# A nanobody on the helical face of UPF0102 protein DEU29_10843

The surface this nanobody covers is a helical face flanked by loops and a short stretch of strand. It belongs to UPF0102 protein DEU29_10843 from Idiomarinaceae, and the sequence shown may be one domain of that protein. All structures and effects here come from computation, not from experiment.

Target: MSKKAKGNRGEERAAAFLVENGLRIAARNFRIDGGEIDIVATSPAMFIFVEVKFRSEGSYIDALERISPAQTARIRFTAQHYLLQHGLNQHQLRLRFDVITITGPNADLYWLKDAF

Starting nanobody: EVQLVESGGGLVQPGGSLRLSCAASGYTFILNVMGWYRQAPGKGREFVAAINIEGFTAYADSVKGRFTISRDNSKNTVYLQMNSLRAEDTAVYYCAALRASSTATFYWGQGTQVTVSS

The predicted pose of the binder on its target:
């Protein structure tokens, strides 16, 4: 299976997992000039921005250690743009940044809430 | 309580330039993102440019290379330098700001008219 096909399957698994845990998928692969977000999920009055990390080897800890300050800044900026474009209302919105890792030969899934 | 006040709009010929400013007042906290949206007659509001507190920028494809966003964090003021203006840039330009932590709060200005015509 190609690297791109494995990545697509990983994002599909992450999205299905989020739905099973009571979230709705608002967007996938949201992009602006300056950044992208793999999955935007919602629950009532909350937006959850999810980065999906796929690794065929290693542990979820290794995947988390590779998230740089520059990457998190770009993700936060992209999320704030998303909120300006899609989340506007008269009320405050809660927001959260999560990481889902899919690692190892068994494609083990770990969901780290409020990762950054 | 936070108020955004735009200035700098006006009438300009095609190819000309304008500089928009937006000052935030009535606050005791830092605005994470400030930016500009625009709305032409009969169209929806569209993104133009944004800049965060760390200086990362984003631009709509239609304005890249012609518009430059900048901010002065000490004044909570954002600027939009608009060069090489075209008729399709005619719109009301709205300043927008976002305070984001575990919650997101949105602020919008009243808008300033930019008209590009010969």

Residues are numbered sequentially along each chain, not by an antibody scheme. At the start, the binder's CDR1 and CDR2 rest on target Phe77 and Gln80, while CDR3 runs along target Gln92 to Leu95. Each step mutates the binder and is compared with the baseline, the best design so far.

## CDR3 and the neighbouring loops

What happens on changing Asn52 to Gly, Thr105 to Trp and Phe106 to His?

The modelled interface deteriorates sharply, and the baseline stays. Originally, Asn52 rests on target Phe77, Thr105 hydrogen-bonds to target Gln92, and Phe106 lies against target Leu83, Leu84, Leu88 and Leu93. Polar histidine plausibly suits those leucines poorly, but the variant has no reliable placement in which to check this.

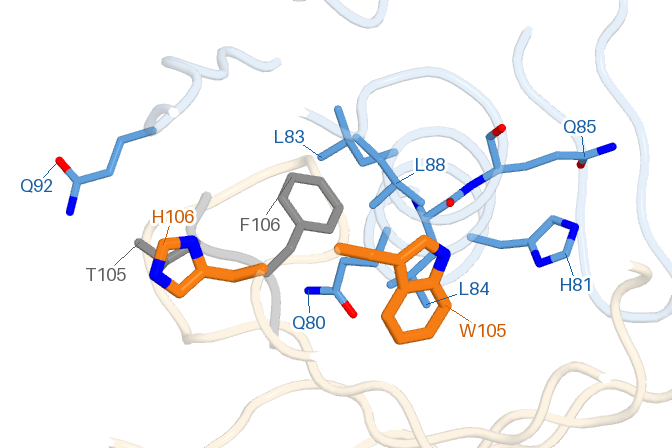
Phe106 to His and Thr105 to Trp, overlaid on the earlier pose near target Leu83, Leu84, Leu88 and Gln92, with old side chains gray, new ones orange and target residues blue. The close-ups each come from a single predicted structure, whose polar contacts are dashed; some don't hold up in repeat predictions, and the text doesn't count them.

How does the binder respond to Ala50 to Asn with Ala104 to Gln?

The pair is predicted to destabilize the complex greatly and is dropped. Ala50 in CDR2 has no steady contact, whereas Ala104 in CDR3 pairs backbones with target Leu93 and touches target Leu95. Glutamine may be too polar for that setting, though the variant's binding mode is too uncertain to say.

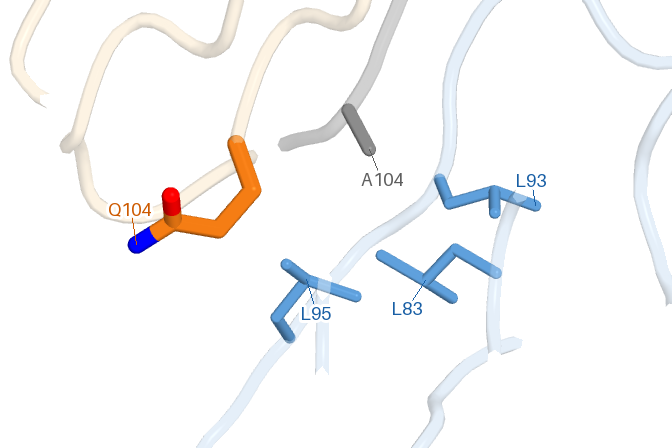
Ala104 to Gln, with target Leu83, Leu93 and Leu95.

What follows from Ala97 to Leu, Ser101 to Asn and Phe106 to Thr, all in CDR3?

Computed binding goes far down, leaving the baseline unchanged. Ala97 only grazes target Leu84, and Ser101 target Leu95. No dependable pose emerges, but the likeliest cause is the exchange of Phe106's broad ring for a small polar group beside the target's leucines.

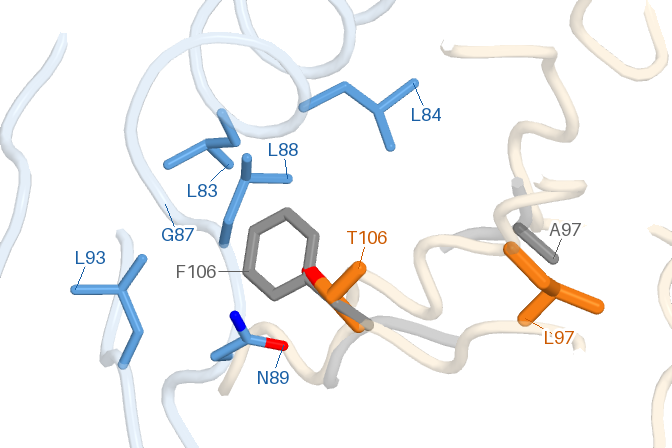
Phe106 to Thr and Ala97 to Leu, with target Leu83, Leu84, Leu88 and Leu93.

What about Asn32 to Gln, Ala97 to Pro and Ser102 to Thr?

This step is predicted to be very harmful and is set aside. In the baseline, Asn32 brushes target Gln80, Ala97 brushes target Leu84, and Ser102 makes a backbone hydrogen bond with target Leu95. Proline could distort the base of CDR3, but without a trustworthy pose the cause stays open.

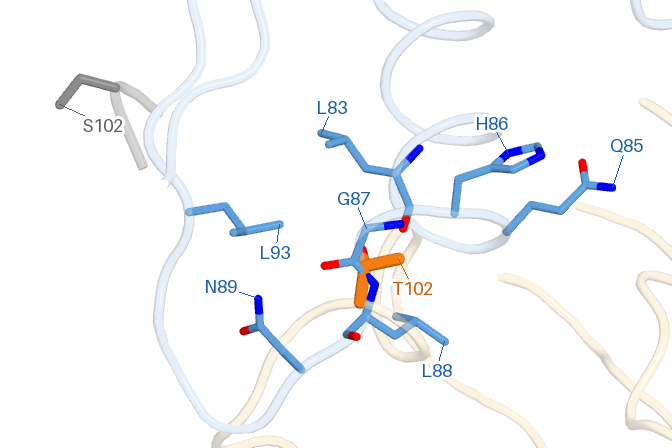
Ser102 to Thr, overlaid on the earlier pose with target Leu83, Leu88 and Leu93.

## CDR1 and CDR2 along the helix

What comes of Val33 to Tyr, Phe56 to Ile and Ala58 to Gly?

The modelled interface improves greatly, and all three mutations enter the baseline. Val33 reaches only target Gln80, but Tyr33 spreads over target Phe77, Gln80, His81 and Leu84 and hydrogen-bonds to His81. Where Phe56 hardly meets target Phe77, Ile56 nestles against it and against target Gly34, Ala73 and Arg74.

Gly58 gives up alanine's packing on target Phe77, while the backbone of binder Tyr59 gains a hydrogen bond to target Asp33. The smaller residues may let CDR2 settle closer, although the credit cannot be divided.

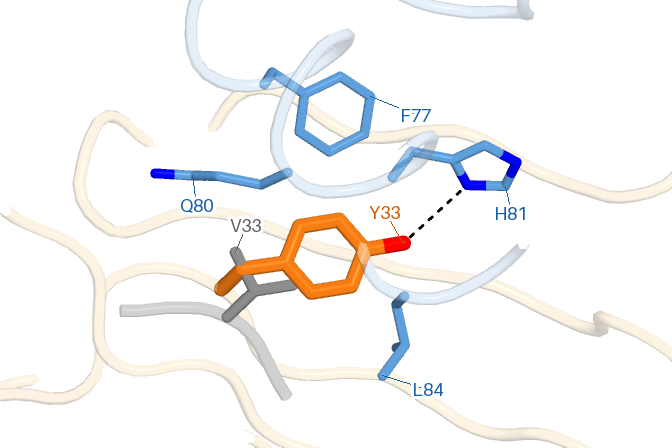
Val33 to Tyr, with target Phe77, Gln80, His81 and Leu84.

Where do Tyr33 to Asn, Asn52 to Gly and Tyr59 to Leu lead?

They are predicted to destabilize the complex severely, so none is kept. Asn33 hydrogen-bonds to target Gln80 but no longer reaches target His81 or Leu84. Gly52 retains little contact with target Phe77, and Leu59 loses the backbone bond to target Asp33. A new polar bond apparently cannot repay so much lost contact.

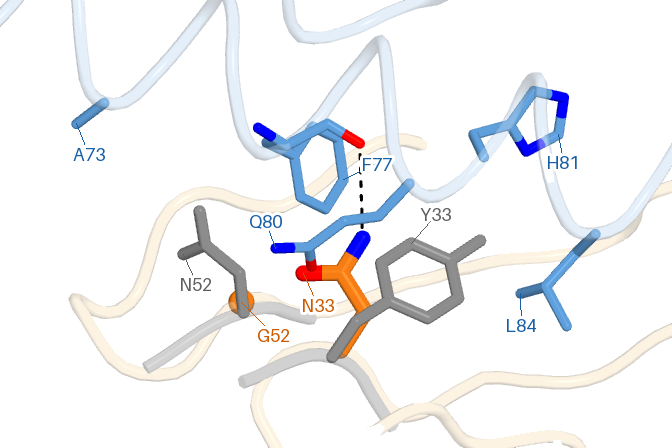
Tyr33 to Asn and Asn52 to Gly, with target Phe77, Gln80, His81 and Leu84.

What is the effect of Ile30 to Ser and Asn32 to Asp in CDR1?

Computed binding goes up, and the pair joins the baseline. Asp32 turns a glancing contact with target Gln80 into a hydrogen bond, as suits a carboxylate facing an amide. Position 30 has no steady contact before or after, so the contacts reveal nothing about its share.

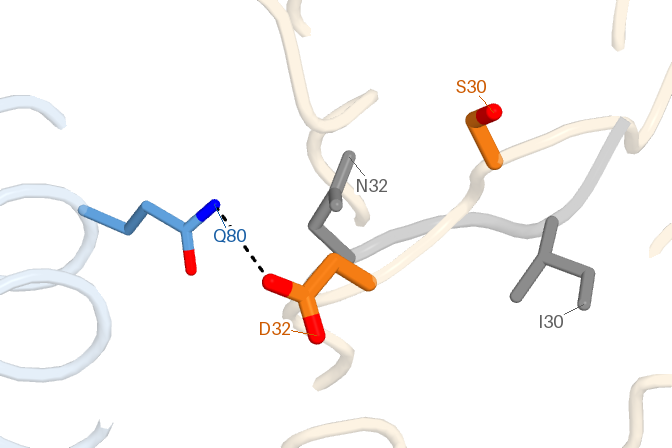
Asn32 to Asp and Ile30 to Ser, with target Gln80.

How do Ile51 to Pro, Gly58 to Ser and Ala100 to Val fare?

The modelled interface deteriorates badly, and the baseline stands. All three original residues touch the target lightly: Ile51 at Phe77, Gly58 at Asp33 and Phe77, and Ala100 at Gln80. The variant cannot be placed with confidence. Proline may disrupt the CDR2 backbone, or serine may crowd a close approach.

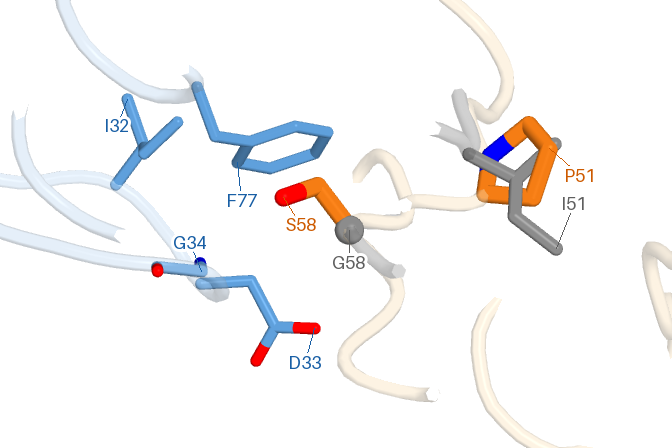
Gly58 to Ser and Ile51 to Pro, overlaid on the earlier pose with target Asp33, Gly34 and Phe77.

## The leucine patch and the helix rim

What do Ala96 to Ile and Ser101 to Arg do in CDR3?

They are predicted to be harmful and are not adopted. Ile96 rests on target Leu84 just as alanine does, and Arg101 stays as marginal to target Leu95 as serine. Nearby, binder Thr103 gains contact with target Arg94 while Thr105 loses target Gln92. The extra bulk finds no new partners, but the contacts do not clearly explain the decline.

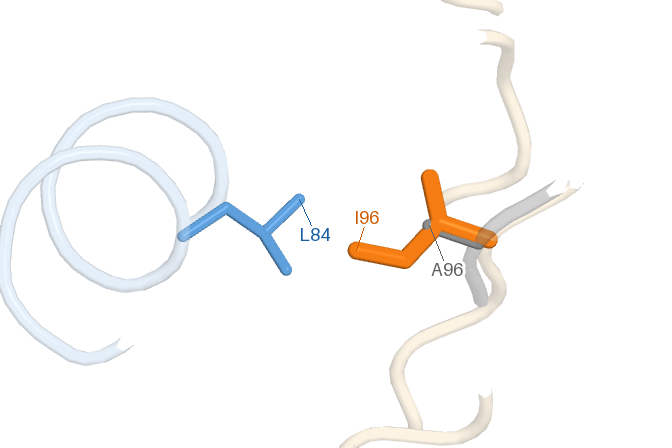
Ala96 to Ile, with target Leu84.

What results from Asn52 to Ile, Ile56 to Leu and Phe106 to Val?

Computed binding goes down steeply, and the step is discarded. In the baseline, Asn52 and Ile56 both meet target Phe77, while Phe106 covers the target's leucine patch and pairs backbones with target His91. The variant has no credible pose. All the replacements are hydrophobic, which suggests that shape matters as well as greasiness.

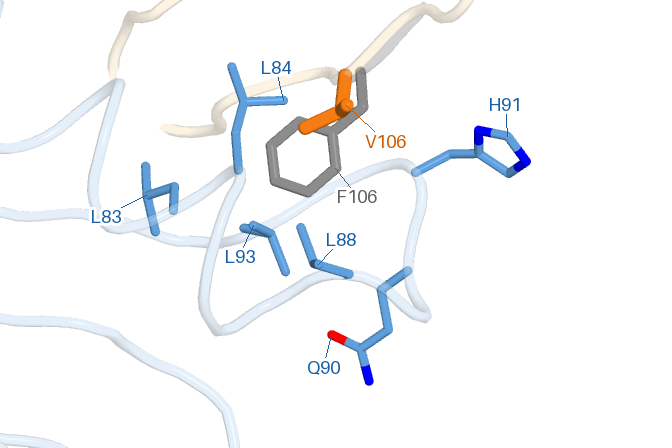
Phe106 to Val, with target Leu83, Leu84, Leu88, His91 and Leu93.

How does the complex take Leu31 to Pro, Ser102 to Gly and Ala104 to Val?

The trio is predicted to stabilize the complex and is carried into the baseline. Val104 keeps the backbone bond to target Leu93 and adds packing on target Leu83, Leu93, Arg94 and Leu95, as befits a branched residue that favors extended backbones. Gly102 gives up serine's backbone bond to target Leu95, and position 31 still has no steady contact.

Elsewhere, binder Asn52 replaces Asp32 as the hydrogen-bond partner of target Gln80, and binder Glu54 gains a salt bridge to target Arg76. The benefit may therefore be spread across the interface.

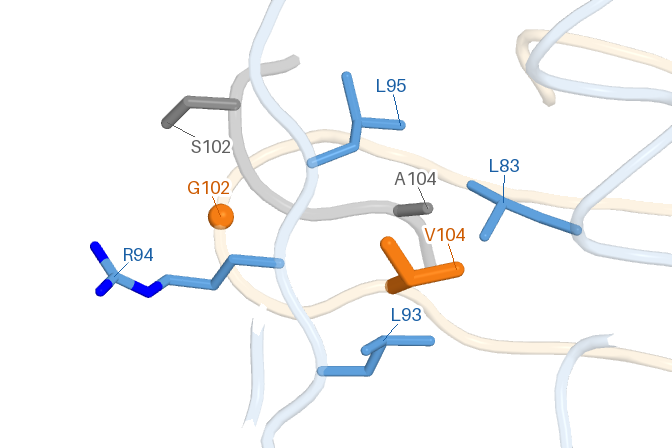
Ala104 to Val and Ser102 to Gly, with target Leu83, Leu93, Arg94 and Leu95.

What happens in CDR2 with Glu54 to Asp and Gly58 to Ala?

These mutations are predicted to be highly harmful, and the baseline holds. Asp54 keeps the charge but loses the salt bridge to target Arg76, probably because it is shorter. Ala58 regains packing on target Phe77, yet binder Asn52 loses its bond to target Gln80 and Ile56 leaves target Gly34. The added methyl group may nudge the loop away.

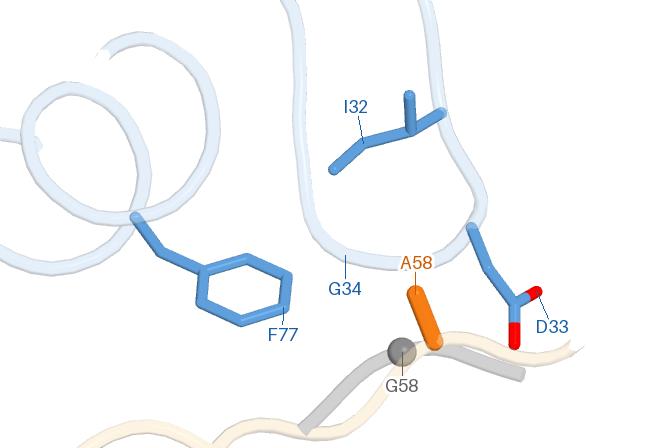
Gly58 to Ala, with target Asp33, Gly34 and Phe77.

## The helix face and the strand edge

What is the outcome of Tyr33 to Leu, Thr57 to Tyr and Leu98 to Phe?

The modelled interface deteriorates markedly, so the baseline is retained. Leu33 loses both the packing and the hydrogen bond that tyrosine makes with target His81. Phe98 trades target Leu83 for Leu84, and Tyr57 remains as peripheral as threonine. Binder Ile56 and Val104 also shed contacts, suggesting a looser fit overall.

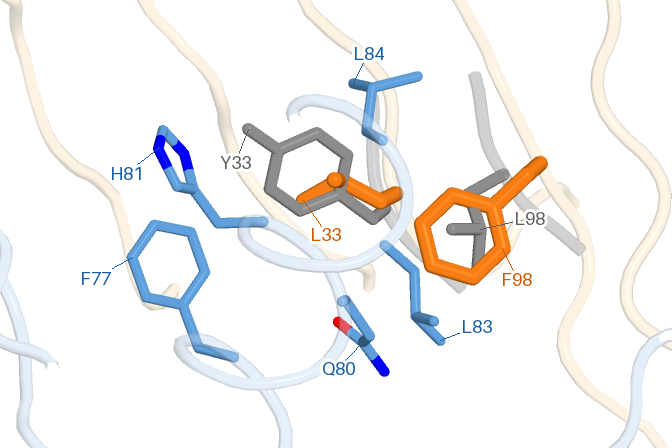
Tyr33 to Leu and Leu98 to Phe, with target Phe77, Gln80, His81, Leu83 and Leu84.

And Thr57 to Arg, Tyr59 to Lys and Val104 to Ile?

These are predicted to be harmless, but with no clear gain they are not kept. Ile104 reproduces valine's contacts, and Arg57 still only skims the target. Lys59 preserves the bond to target Asp33, which uses the binder's backbone and so need not depend on tyrosine.

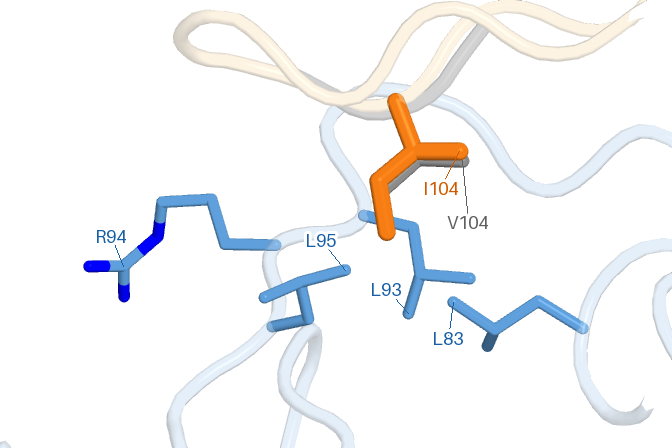
Val104 to Ile, with target Leu83, Leu93, Arg94 and Leu95.

What changes with Tyr33 to Phe, Ala96 to Gly and Val104 to Asn?

Computed binding goes down a long way, and the mutations are left behind. Phe33 covers the same residues as tyrosine but lacks the hydroxyl to bond with target His81. Gly96 loses target Leu84. Asn104 hydrogen-bonds to the backbone of target Leu93 but keeps valine's packing only on target Leu95. Binder Glu54's salt bridge also disappears, so several losses probably add up.

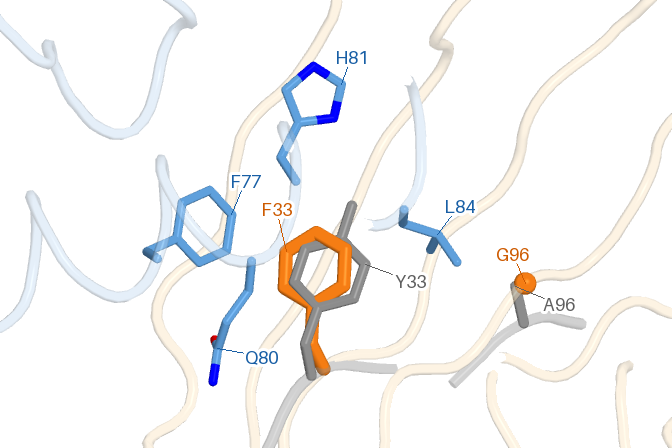
Tyr33 to Phe and Ala96 to Gly, with target Phe77, Gln80, His81 and Leu84.

How do Asp32 to Asn and Gly58 to Phe affect the design?

The pair is predicted to destabilize the complex strongly and is not taken up. Asp32 now only grazes target Gln80, and Gly58 sits by target Asp33 and Phe77. No convincing pose is found. Since earlier designs dock with Asn32, crowding by the ring at position 58 is the likelier cause.

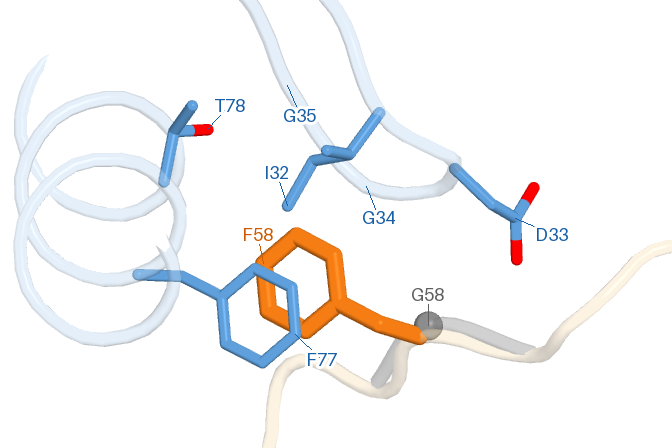
Gly58 to Phe, overlaid on the earlier pose with target Asp33, Gly34 and Phe77.

## The whole interface

The best design carries Ile30 to Ser, Leu31 to Pro, Asn32 to Asp, Val33 to Tyr, Phe56 to Ile, Ala58 to Gly, Ser102 to Gly and Ala104 to Val. Its computed binding is far above that of the start, and its interface is modelled with confidence.

Final nanobody: EVQLVESGGGLVQPGGSLRLSCAASGYTFSPDYMGWYRQAPGKGREFVAAINIEGITGYADSVKGRFTISRDNSKNTVYLQMNSLRAEDTAVYYCAALRASGTVTFYWGQGTQVTVSS

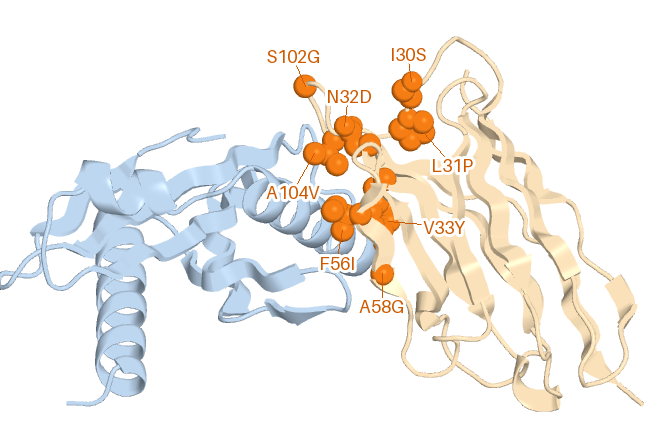
The final complex, with the target pale blue, the binder pale orange and side chains that differ from the start as orange spheres.

What does this target want from a binder?

Because mutations come in groups, each preference is an inference. On the target's helix, the predictions favor tyrosine at binder position 33, with a ring to cover Phe77 through Leu84 and a hydroxyl for His81. In CDR2 they favor Asn52 by target Phe77 and Gln80, a glutamate at 54 long enough to reach target Arg76, isoleucine at 56 and glycine at 58. Target Asp33 is met by the backbone of binder residue 59 and a salt bridge from framework Lys64.

On the target's leucine patch, the predictions favor Ala96, Leu98, a branched hydrophobic residue at 104 paired with the backbone of target Leu93, and phenylalanine at 106. They weigh against polar side chains at 104, smaller or polar ones at 106, added bulk at 58, and giving up either the ring or the hydroxyl of Tyr33.